The target is an IrrE N-terminal-like domain-containing protein from Bifidobacteriaceae.

Target sequence: MCQNVLDWSIMLRFDSLYDEAARLGVRVEERRLSGSVCGYYYDACRLILLDEHLADHQRLCTLCHELVHAEYRDVACGIDSRFETRTRRITASRLISDVDYKLAESMYGTDVWLLSEALGVTCDVIQDYRSFLSTPVPV

Starting binder sequence: MSELEIRRVEIDEDEWIEARLQGRELTLIGEGHTIITVYRSEEAARRALRFARDIFRAIRALQ

This is the structural model for those sequences.
């Protein structure tokens, strides 16, 4: 049940990202890429390529990340390190709801790896959620 | 937080691109061609920066 629920959650989020790609006029293809590459976004063609050997949660996070770049047209603007920070924050916010995070934390604790498994995202997305989106504890 | 590194890279006579490296991401910017690549690690992205010319030329040739 829990693993099947996670699989359904990943599928629903992935379907949503494909819908967003279509809305943005961005094609998404899976291909064999270099072993060190998760994905490419090629702005001239509005094309995202994803490595066909990505695990589902890696593929979800990579697609979301590249779509944020495509949406904000980061490639056409000046140089600013805040573009990557914005992309990471938006990716985490789109892939992790506050409710789902609190539930996962109550069930599995605060271990980044366990939370990444529970929420179907990569560990770096969990870390980004904590860094950018966690509510500060009141003093 | 990963620092942004920016480098100009000559790819052909009098033709240059900008390579931006930040975290696991390498962005290659040339006239009419922008490519944003997410790598599995920061080390992989940094290694790819050393081959930015070859990477850019290969991807452009696919057009």
């Amino acid at each position: 049940m829990c693993q099947n629920v996670l699989d359904w959650s990943i599928m629903l989020r992935f379907d949503s990202l494909y819908d967003e790609a279509a809305r943005l006029g961005v094609r998404v293809e899976e291909r064999r890429l270099s072993g060190s590459v998760c994905g490419y976004y090629y702005d001239a063609c509005r094309l995202i390529l994803l490595d066909e050997h990505l695990a589902d949660h890696q593929r979800l996070c990579t697609l979301c990340h590249e779509l944020v770049h495509a949406e904000y047209r980061d490639v056409a603007c000046g140089i600013d390190s805040r573009f990557e920070t914005r992309t990471r924050r938006i990716t985490a916010s789109r892939l992790i709801s506050d409710v789902d995070y609190k539930l996962a934390e109550s069930m599995y604790g605060t271990d980044v790896w366990l939370l990444s498994e529970a929420l179907g995202v990569t560990c770096d997305v969990i870390q980004d959620y904590r860094s950018f989106l966690s509510t500060p504890v009141p003093v | 937080m990963s620092e942004l590194e920016i480098r100009r890279v000559e790819i052909d006579e009098d033709e240059w691109i900008e390579a931006r490296l930040q975290g696991r991401e390498l962005t290659l910017i040339g006239e009419g061609h922008t490519i944003i690549t997410v790598y599995r690690s920061e080390e992989a992205a940094r290694r790819a920066l050393r081959f930015a010319r070859d990477i850019f030329r290969a991807i452009r040739a696919l057009q």

All structures and binding effects here are computed predictions that would need confirming by experiment.

Q: The binder's loop residue Arg40 forms a salt bridge with target Asp51, hydrogen-bonds to the Gly35 and Ser36 backbones, and rests against Ser36 and Cys38. Is predicted binding gained or reduced with Arg40Phe?

A: Reduced, so the starting design remains the baseline, the best design so far. The variant has no reliable modelled pose. Phenylalanine cannot pair with an aspartate, which may explain the loss.

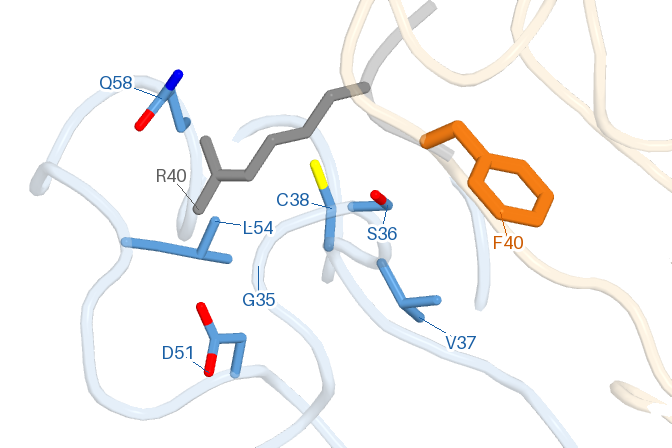
Arg40Phe near target Gly35, Ser36, Cys38 and Asp51, with the old side chain gray, the new one orange and target residues blue. Each close-up shows one of several predicted models, with close polar atoms joined by dashes; some don't hold up in repeat predictions, and the text doesn't count them.

Q: Tyr39, on the binder's fourth strand, lies against target Ser36 and Val37. Does Tyr39Lys strengthen or weaken the modelled complex?

A: Weakens it, and the edit is dropped. The new contacts are uncertain, but a flexible, charged lysine probably replaces the ring's broad packing surface poorly.

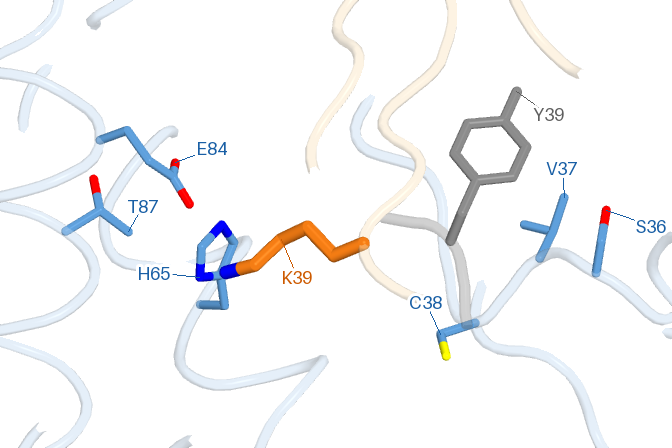
Tyr39Lys overlaid on the baseline pose, beside target Ser36 and Val37.

Q: On that strand, Thr34 pairs backbone to backbone with target Asp43 and touches Val75, while binder Tyr39 covers target Ser36 and Val37. Would Thr34Trp+Tyr39Asp be a step backward?

A: Yes, predicted binding worsens, and the baseline stays. No dependable pose emerges. Crowding by tryptophan or loss of the tyrosine ring could be responsible; this step cannot separate them.

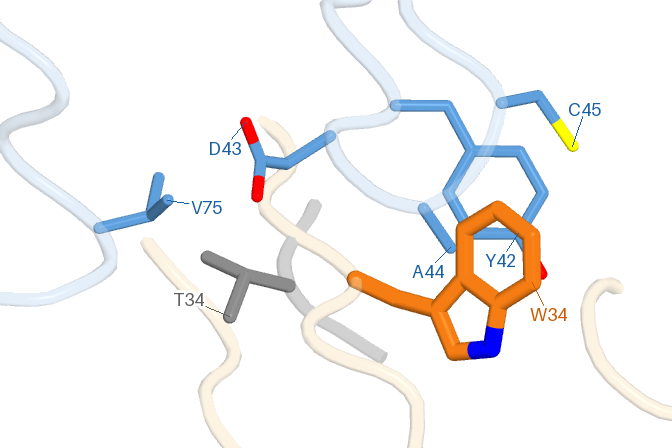
Thr34Trp overlaid on the baseline pose, near target Asp43 and Val75.

Q: Binder Ile36 pairs with the backbone of target Tyr41 and nestles among Tyr41, His69 and Val75. The binder's terminal Gln63 grazes target Tyr42, Ala44 and Cys45. True or false: Ile36Leu+Gln63Trp would cost some binding.

A: True, binding is predicted to fall, and neither edit is kept. The variant cannot be placed reliably. Leucine's different branching or tryptophan's bulk might fit badly.

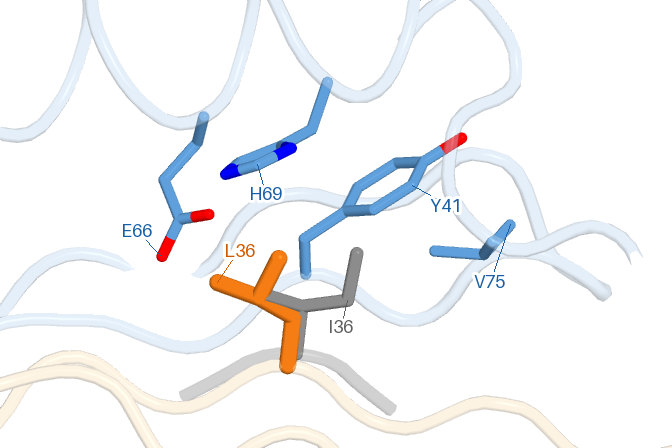
Ile36Leu among target Tyr41, His69 and Val75.

Q: Arg20, on the binder's second strand, leans on target Ile79. What is the net effect of Arg20Val?

A: Essentially none is predicted, so the baseline keeps arginine. Valine also touches Ile79, suggesting that this contact needs only a hydrocarbon surface, which either residue supplies.

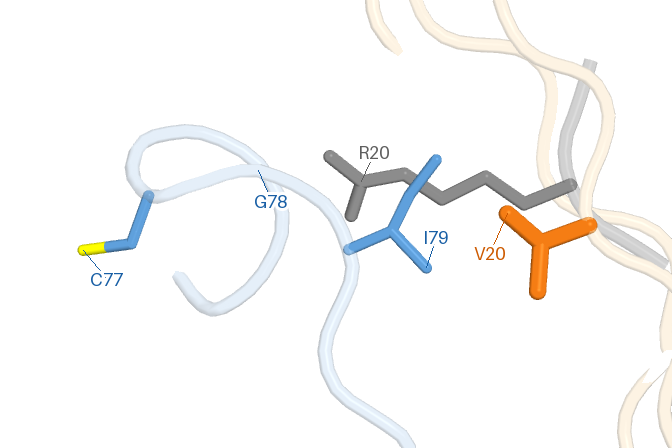
Arg20Val beside target Gly78 and Ile79.

Q: Ile6, on the binder's first strand, has no consistent target contact, while binder Tyr39 meets target Ser36 and Val37. Is predicted binding gained or reduced with Ile6Val+Tyr39Pro?

A: Reduced, and both edits are discarded. The binding geometry is unresolved. Proline is the likelier cause, since it removes the aromatic ring and tends to disrupt strands, but neither edit is tested alone.

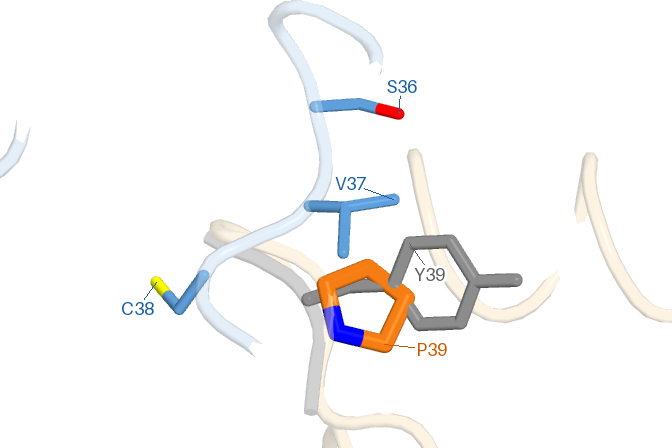
Tyr39Pro overlaid on the baseline pose, by target Ser36, Val37 and Cys38.

Q: His33, on the binder's fourth strand, hydrogen-bonds to target Tyr42. Does His33Leu strengthen or weaken the modelled complex?

A: Weakens it, so histidine stays. There is no trustworthy pose to inspect, but leucine's side chain cannot hydrogen-bond, which suggests that the polar contact matters.

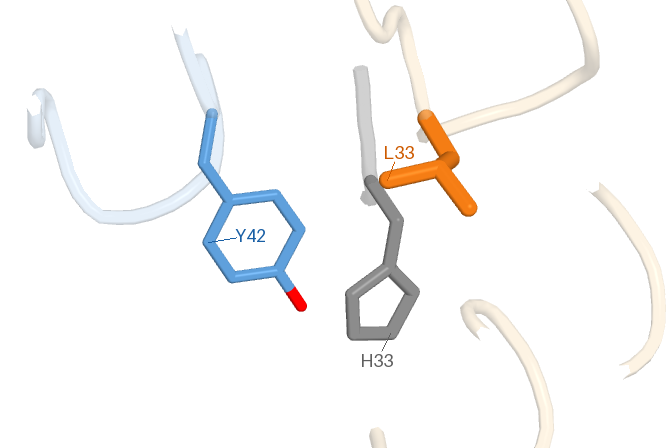
His33Leu next to target Tyr42.

Q: Ala44, in the binder's helix, just brushes target Ser36. Would Ala44Leu be a step backward?

A: No, in the prediction it is more like standing still, and the baseline holds. Leucine sits more fully against Ser36, while binder Ile36 loses touch with target Val75. The changes may offset each other.

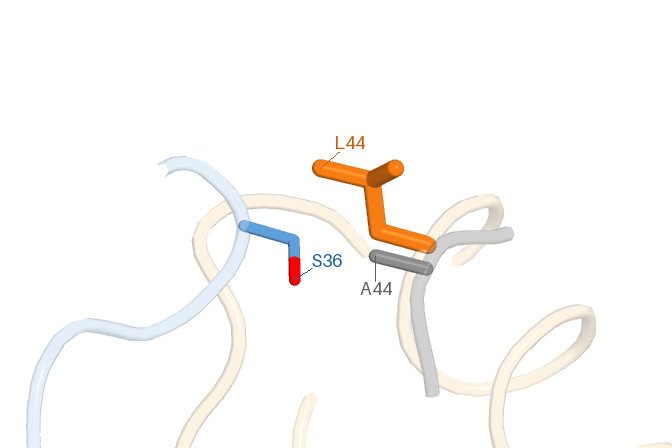
Ala44Leu next to target Ser36.

Q: Binder Thr34 and Ile36 pair with the backbones of target Asp43 and Tyr41, respectively. Both touch target Val75, and Ile36 also lies against Tyr41 and His69. True or false: Thr34Ser+Ile36Gly would cost some binding.

A: True, computed binding drops, and the pair is set aside. No clear docking arrangement is found. Both edits remove packing surface, and glycine may also loosen the strand.

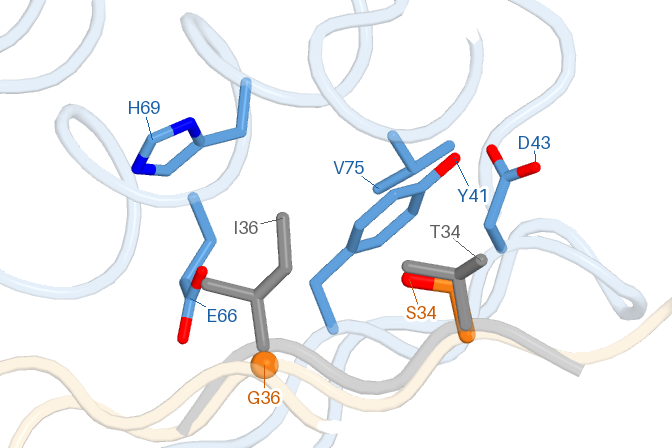
Thr34Ser+Ile36Gly overlaid on the baseline pose, near target Tyr41, Asp43, His69 and Val75.

Q: Binder Ile36 sits among target Tyr41, His69 and Val75. Its strand neighbor Val38 touches target Cys38 and pairs with the Cys38 and Gly39 backbones. What is the net effect of Ile36Tyr+Val38Trp?

A: A net gain in predicted binding, making this the new baseline. Both positions keep their contacts, Trp38 also reaches target His65, and binder Glu25 now presses against target Glu84. The larger rings probably fill more space while preserving the strand pairing, though the credit belongs to the edits jointly.

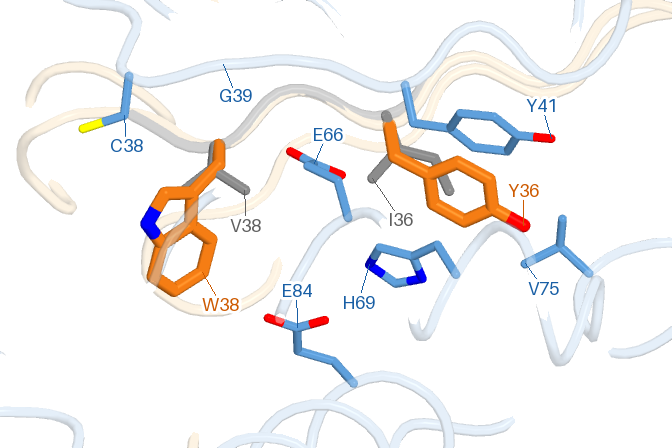
Ile36Tyr+Val38Trp with target Cys38, Gly39, Tyr41, His69 and Val75.

Q: Arg60, in the binder's helix, makes glancing contact with target Tyr42. Is predicted binding gained or reduced with Arg60Ala?

A: Neither; it is about unchanged, and the edit is not adopted. Alanine makes no lasting target contact, so the arginine's light touch apparently contributes little.

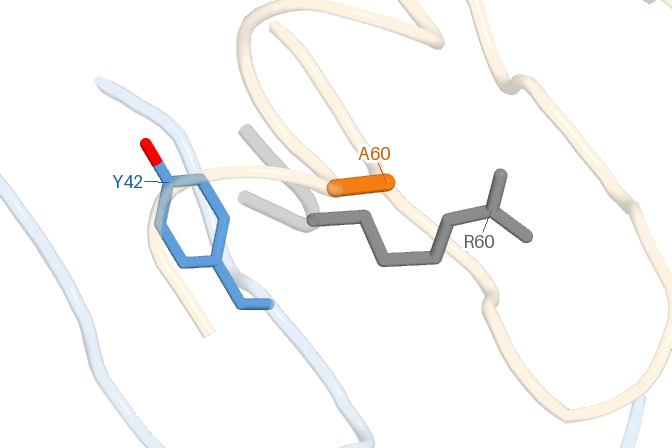
Arg60Ala near target Tyr42.

Q: Binder Trp38 rests on target Cys38 and His65, with backbone bonds to Cys38 and Gly39. Does Trp38Lys strengthen or weaken the modelled complex?

A: Weakens it, so tryptophan stays. Lysine keeps the backbone bonds and Cys38 contact and adds a salt bridge to target Asp124, but loses His65. Ring packing seems to be worth more here than the new charge pair.

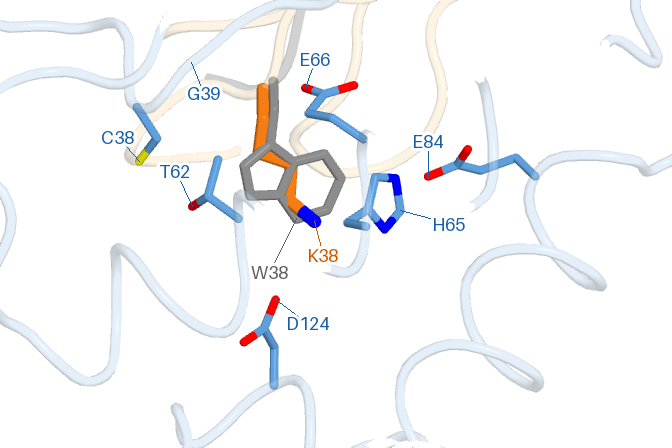
Trp38Lys with target Cys38, His65 and Asp124.

Q: Ile35, on the binder's fourth strand, lies against target Tyr42, and binder Gln63 now rests on target Tyr42 and Cys45. Would Ile35Ser+Gln63Val set the binder back?

A: No, predicted binding stays roughly level, and the baseline is retained. Ser35 only skims target Tyr41 and Tyr42, while Val63 keeps glutamine's contacts. Bulk at position 35 may be dispensable, unless the valine compensates.

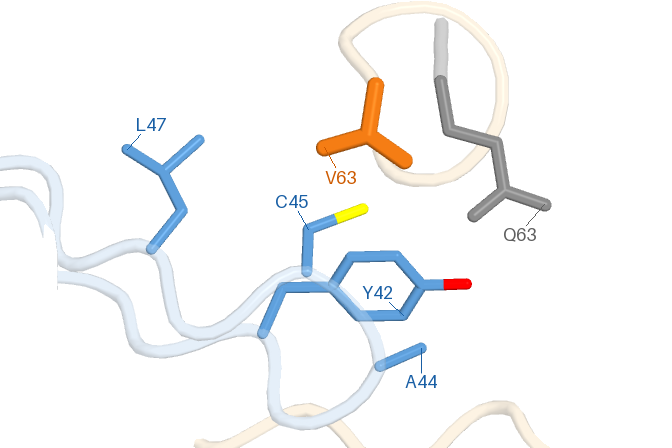
Gln63Val beside target Tyr42 and Cys45.

Q: Gln22, on the binder's second strand, sits against target Glu84. True or false: Gln22Glu would cost some binding.

A: False; it gains predicted binding and joins the baseline. Glu22 still touches Glu84 and adds a salt bridge to target Arg82 and a hydrogen bond to Thr85. Binder Trp38 also reaches Glu84. The new polar contacts plausibly outweigh the cost of bringing like charges together.

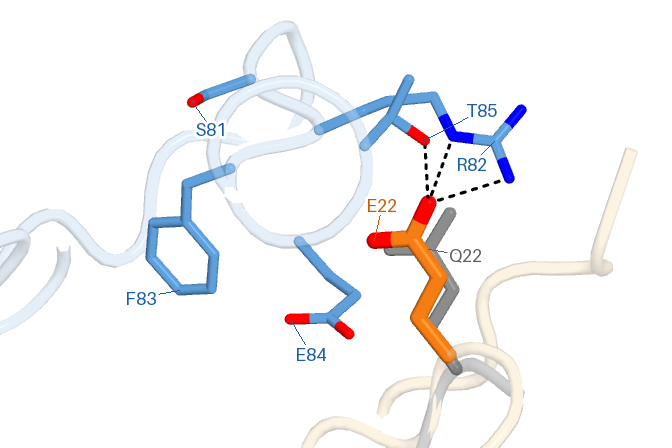
Gln22Glu with target Arg82, Glu84 and Thr85.

Q: Binder Arg20 now hydrogen-bonds to the backbone of target Ser81 and touches Phe83. Binder Tyr36 bonds to the target's Tyr41 and Asp74 backbones and lies against Tyr41 and His69. What is the net effect of Arg20Gln+Tyr36Ser?

A: A large net loss in predicted binding, and both edits are dropped. The variant finds no convincing pose. Since position 20 tolerates valine in an earlier baseline, losing the tyrosine ring is the likelier cause, though this is not isolated.

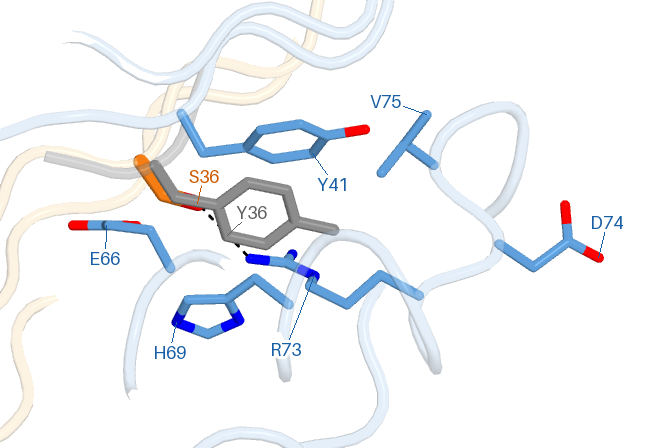
Tyr36Ser among target Tyr41, His69 and Asp74.

Q: With binder Arg20 bonded to target Ser81 and resting on Phe83, is predicted binding gained or reduced with Arg20Lys?

A: Neither; it is much the same, and arginine stays. Lysine keeps those contacts, touches target Ile79 and bonds to its backbone. Binder Ile6 also meets Ile79, and binder Tyr36 meets Phe83. The added contacts bring no evident benefit, perhaps because lysine does much the same job as arginine.

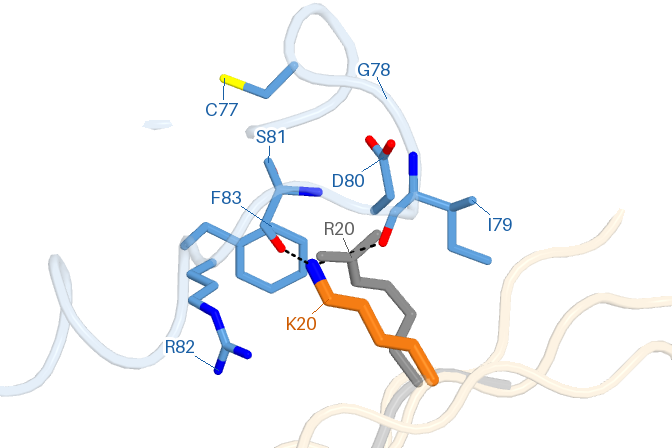
Arg20Lys beside target Ile79, Ser81 and Phe83.

Q: Leu4, in the binder's opening loop, lightly brushes target Ser81 and Arg82. Does Leu4Gln strengthen or weaken the modelled complex?

A: Weakens it, so leucine stays. Gln4 settles against Ser81, and binder Arg20 and Arg24 gain packing with target Ile79 and Asp124, respectively. However, target Arg82 loses its hydrogen bond to binder Ser2 and its salt bridge to binder Glu22, and binder Trp38 parts from target Glu84. The polar replacement may unsettle the fit along this target loop.

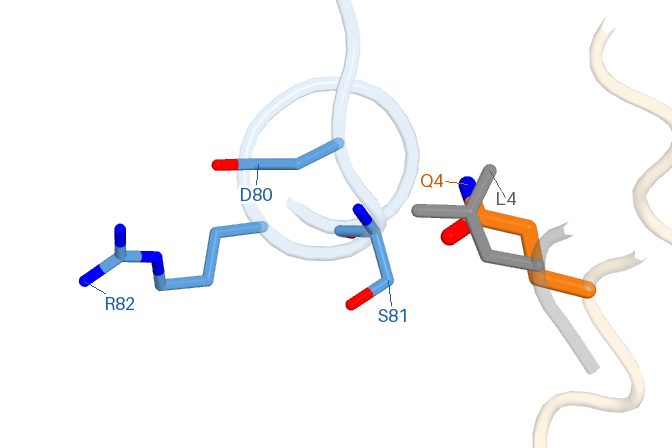
Leu4Gln near target Ser81 and Arg82.

Q: Glu25, on the binder's third strand, hydrogen-bonds to target His65 and His69, close to the like charges of Glu66 and Glu84. Binder His33 bonds to target Tyr42. Would Glu25Lys+His33Leu be a step backward?

A: Yes, predicted binding worsens sharply, and the baseline stands. The variant's placement is uncertain. His33Leu is already unfavorable alone in an earlier baseline; the larger drop here suggests that lysine also suits the target histidines poorly, despite the acids nearby.

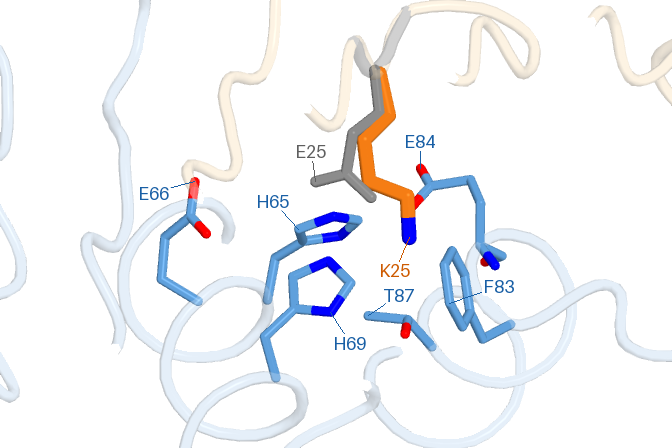
Glu25Lys overlaid on the baseline pose, among target His65, Glu66, His69 and Glu84.

Q: Thr27, also on the binder's third strand, has no persistent target contact. What is the net effect of Thr27Val?

A: A large net gain in predicted binding, and the edit is kept. Val27 meets target Phe83, as do binder Leu4 and Glu22, the latter also bonding to its backbone. Glu22 gives up its salt bridge to target Arg82, and binder Thr37 leaves target Val37, while binder Glu25's charge no longer crowds target Glu84. Swapping a hydroxyl for a methyl probably creates a better nonpolar seat for the Phe83 ring.

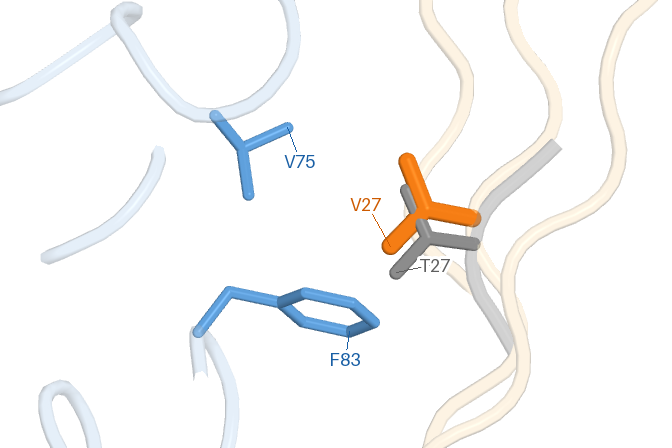
Thr27Val with target Val75 and Phe83.

The best design overall carries Gln22Glu+Thr27Val+Ile36Tyr+Val38Trp and is predicted to bind far better than the start, with a confidently modelled interface.

Final binder sequence: MSELEIRRVEIDEDEWIEARLEGRELVLIGEGHTIYTWYRSEEAARRALRFARDIFRAIRALQ

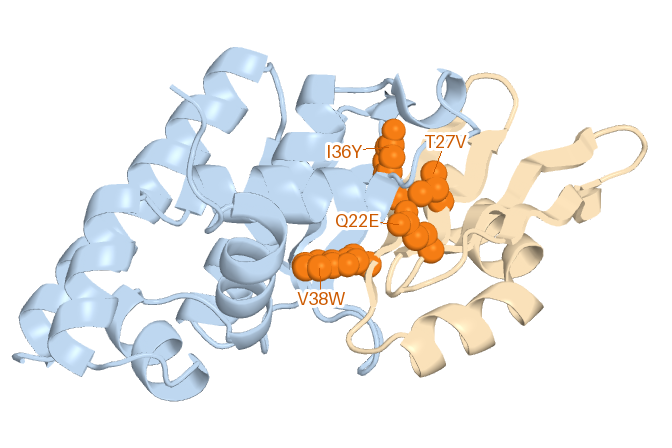
The whole final complex, with the target pale blue, the binder pale orange and side chains that differ from the start as orange spheres.

The predictions favor a binder whose fourth strand and adjoining loop pair with the target backbone from Ser36 to Asp43. Along that stretch, they favor aromatic rings at binder positions 36 and 38, against target Tyr41, His69 and His65. They also favor keeping binder His33 for its bond to target Tyr42, binder Tyr39 over target Ser36 and Val37, and binder Arg40 opposite target Asp51.

Beside the strand, the preferred binder offers nonpolar Val27 and Leu4 to target Phe83. It has glutamate at position 22, bonding to target Thr85 and the nearby backbone, and probably needs glutamate at 25 for the target histidines. Binder positions 20, 44 and 60, and 35 and 63 changed together, tolerate the replacements tried.

The predictions argue against trading the rings at 38 or 39 for lysine, making 33 or 40 nonpolar, or putting glutamine at 4. On the weaker evidence of combined edits, they also discourage shrinking 36, reversing the charge at 25, and placing proline or glycine in the pairing strand.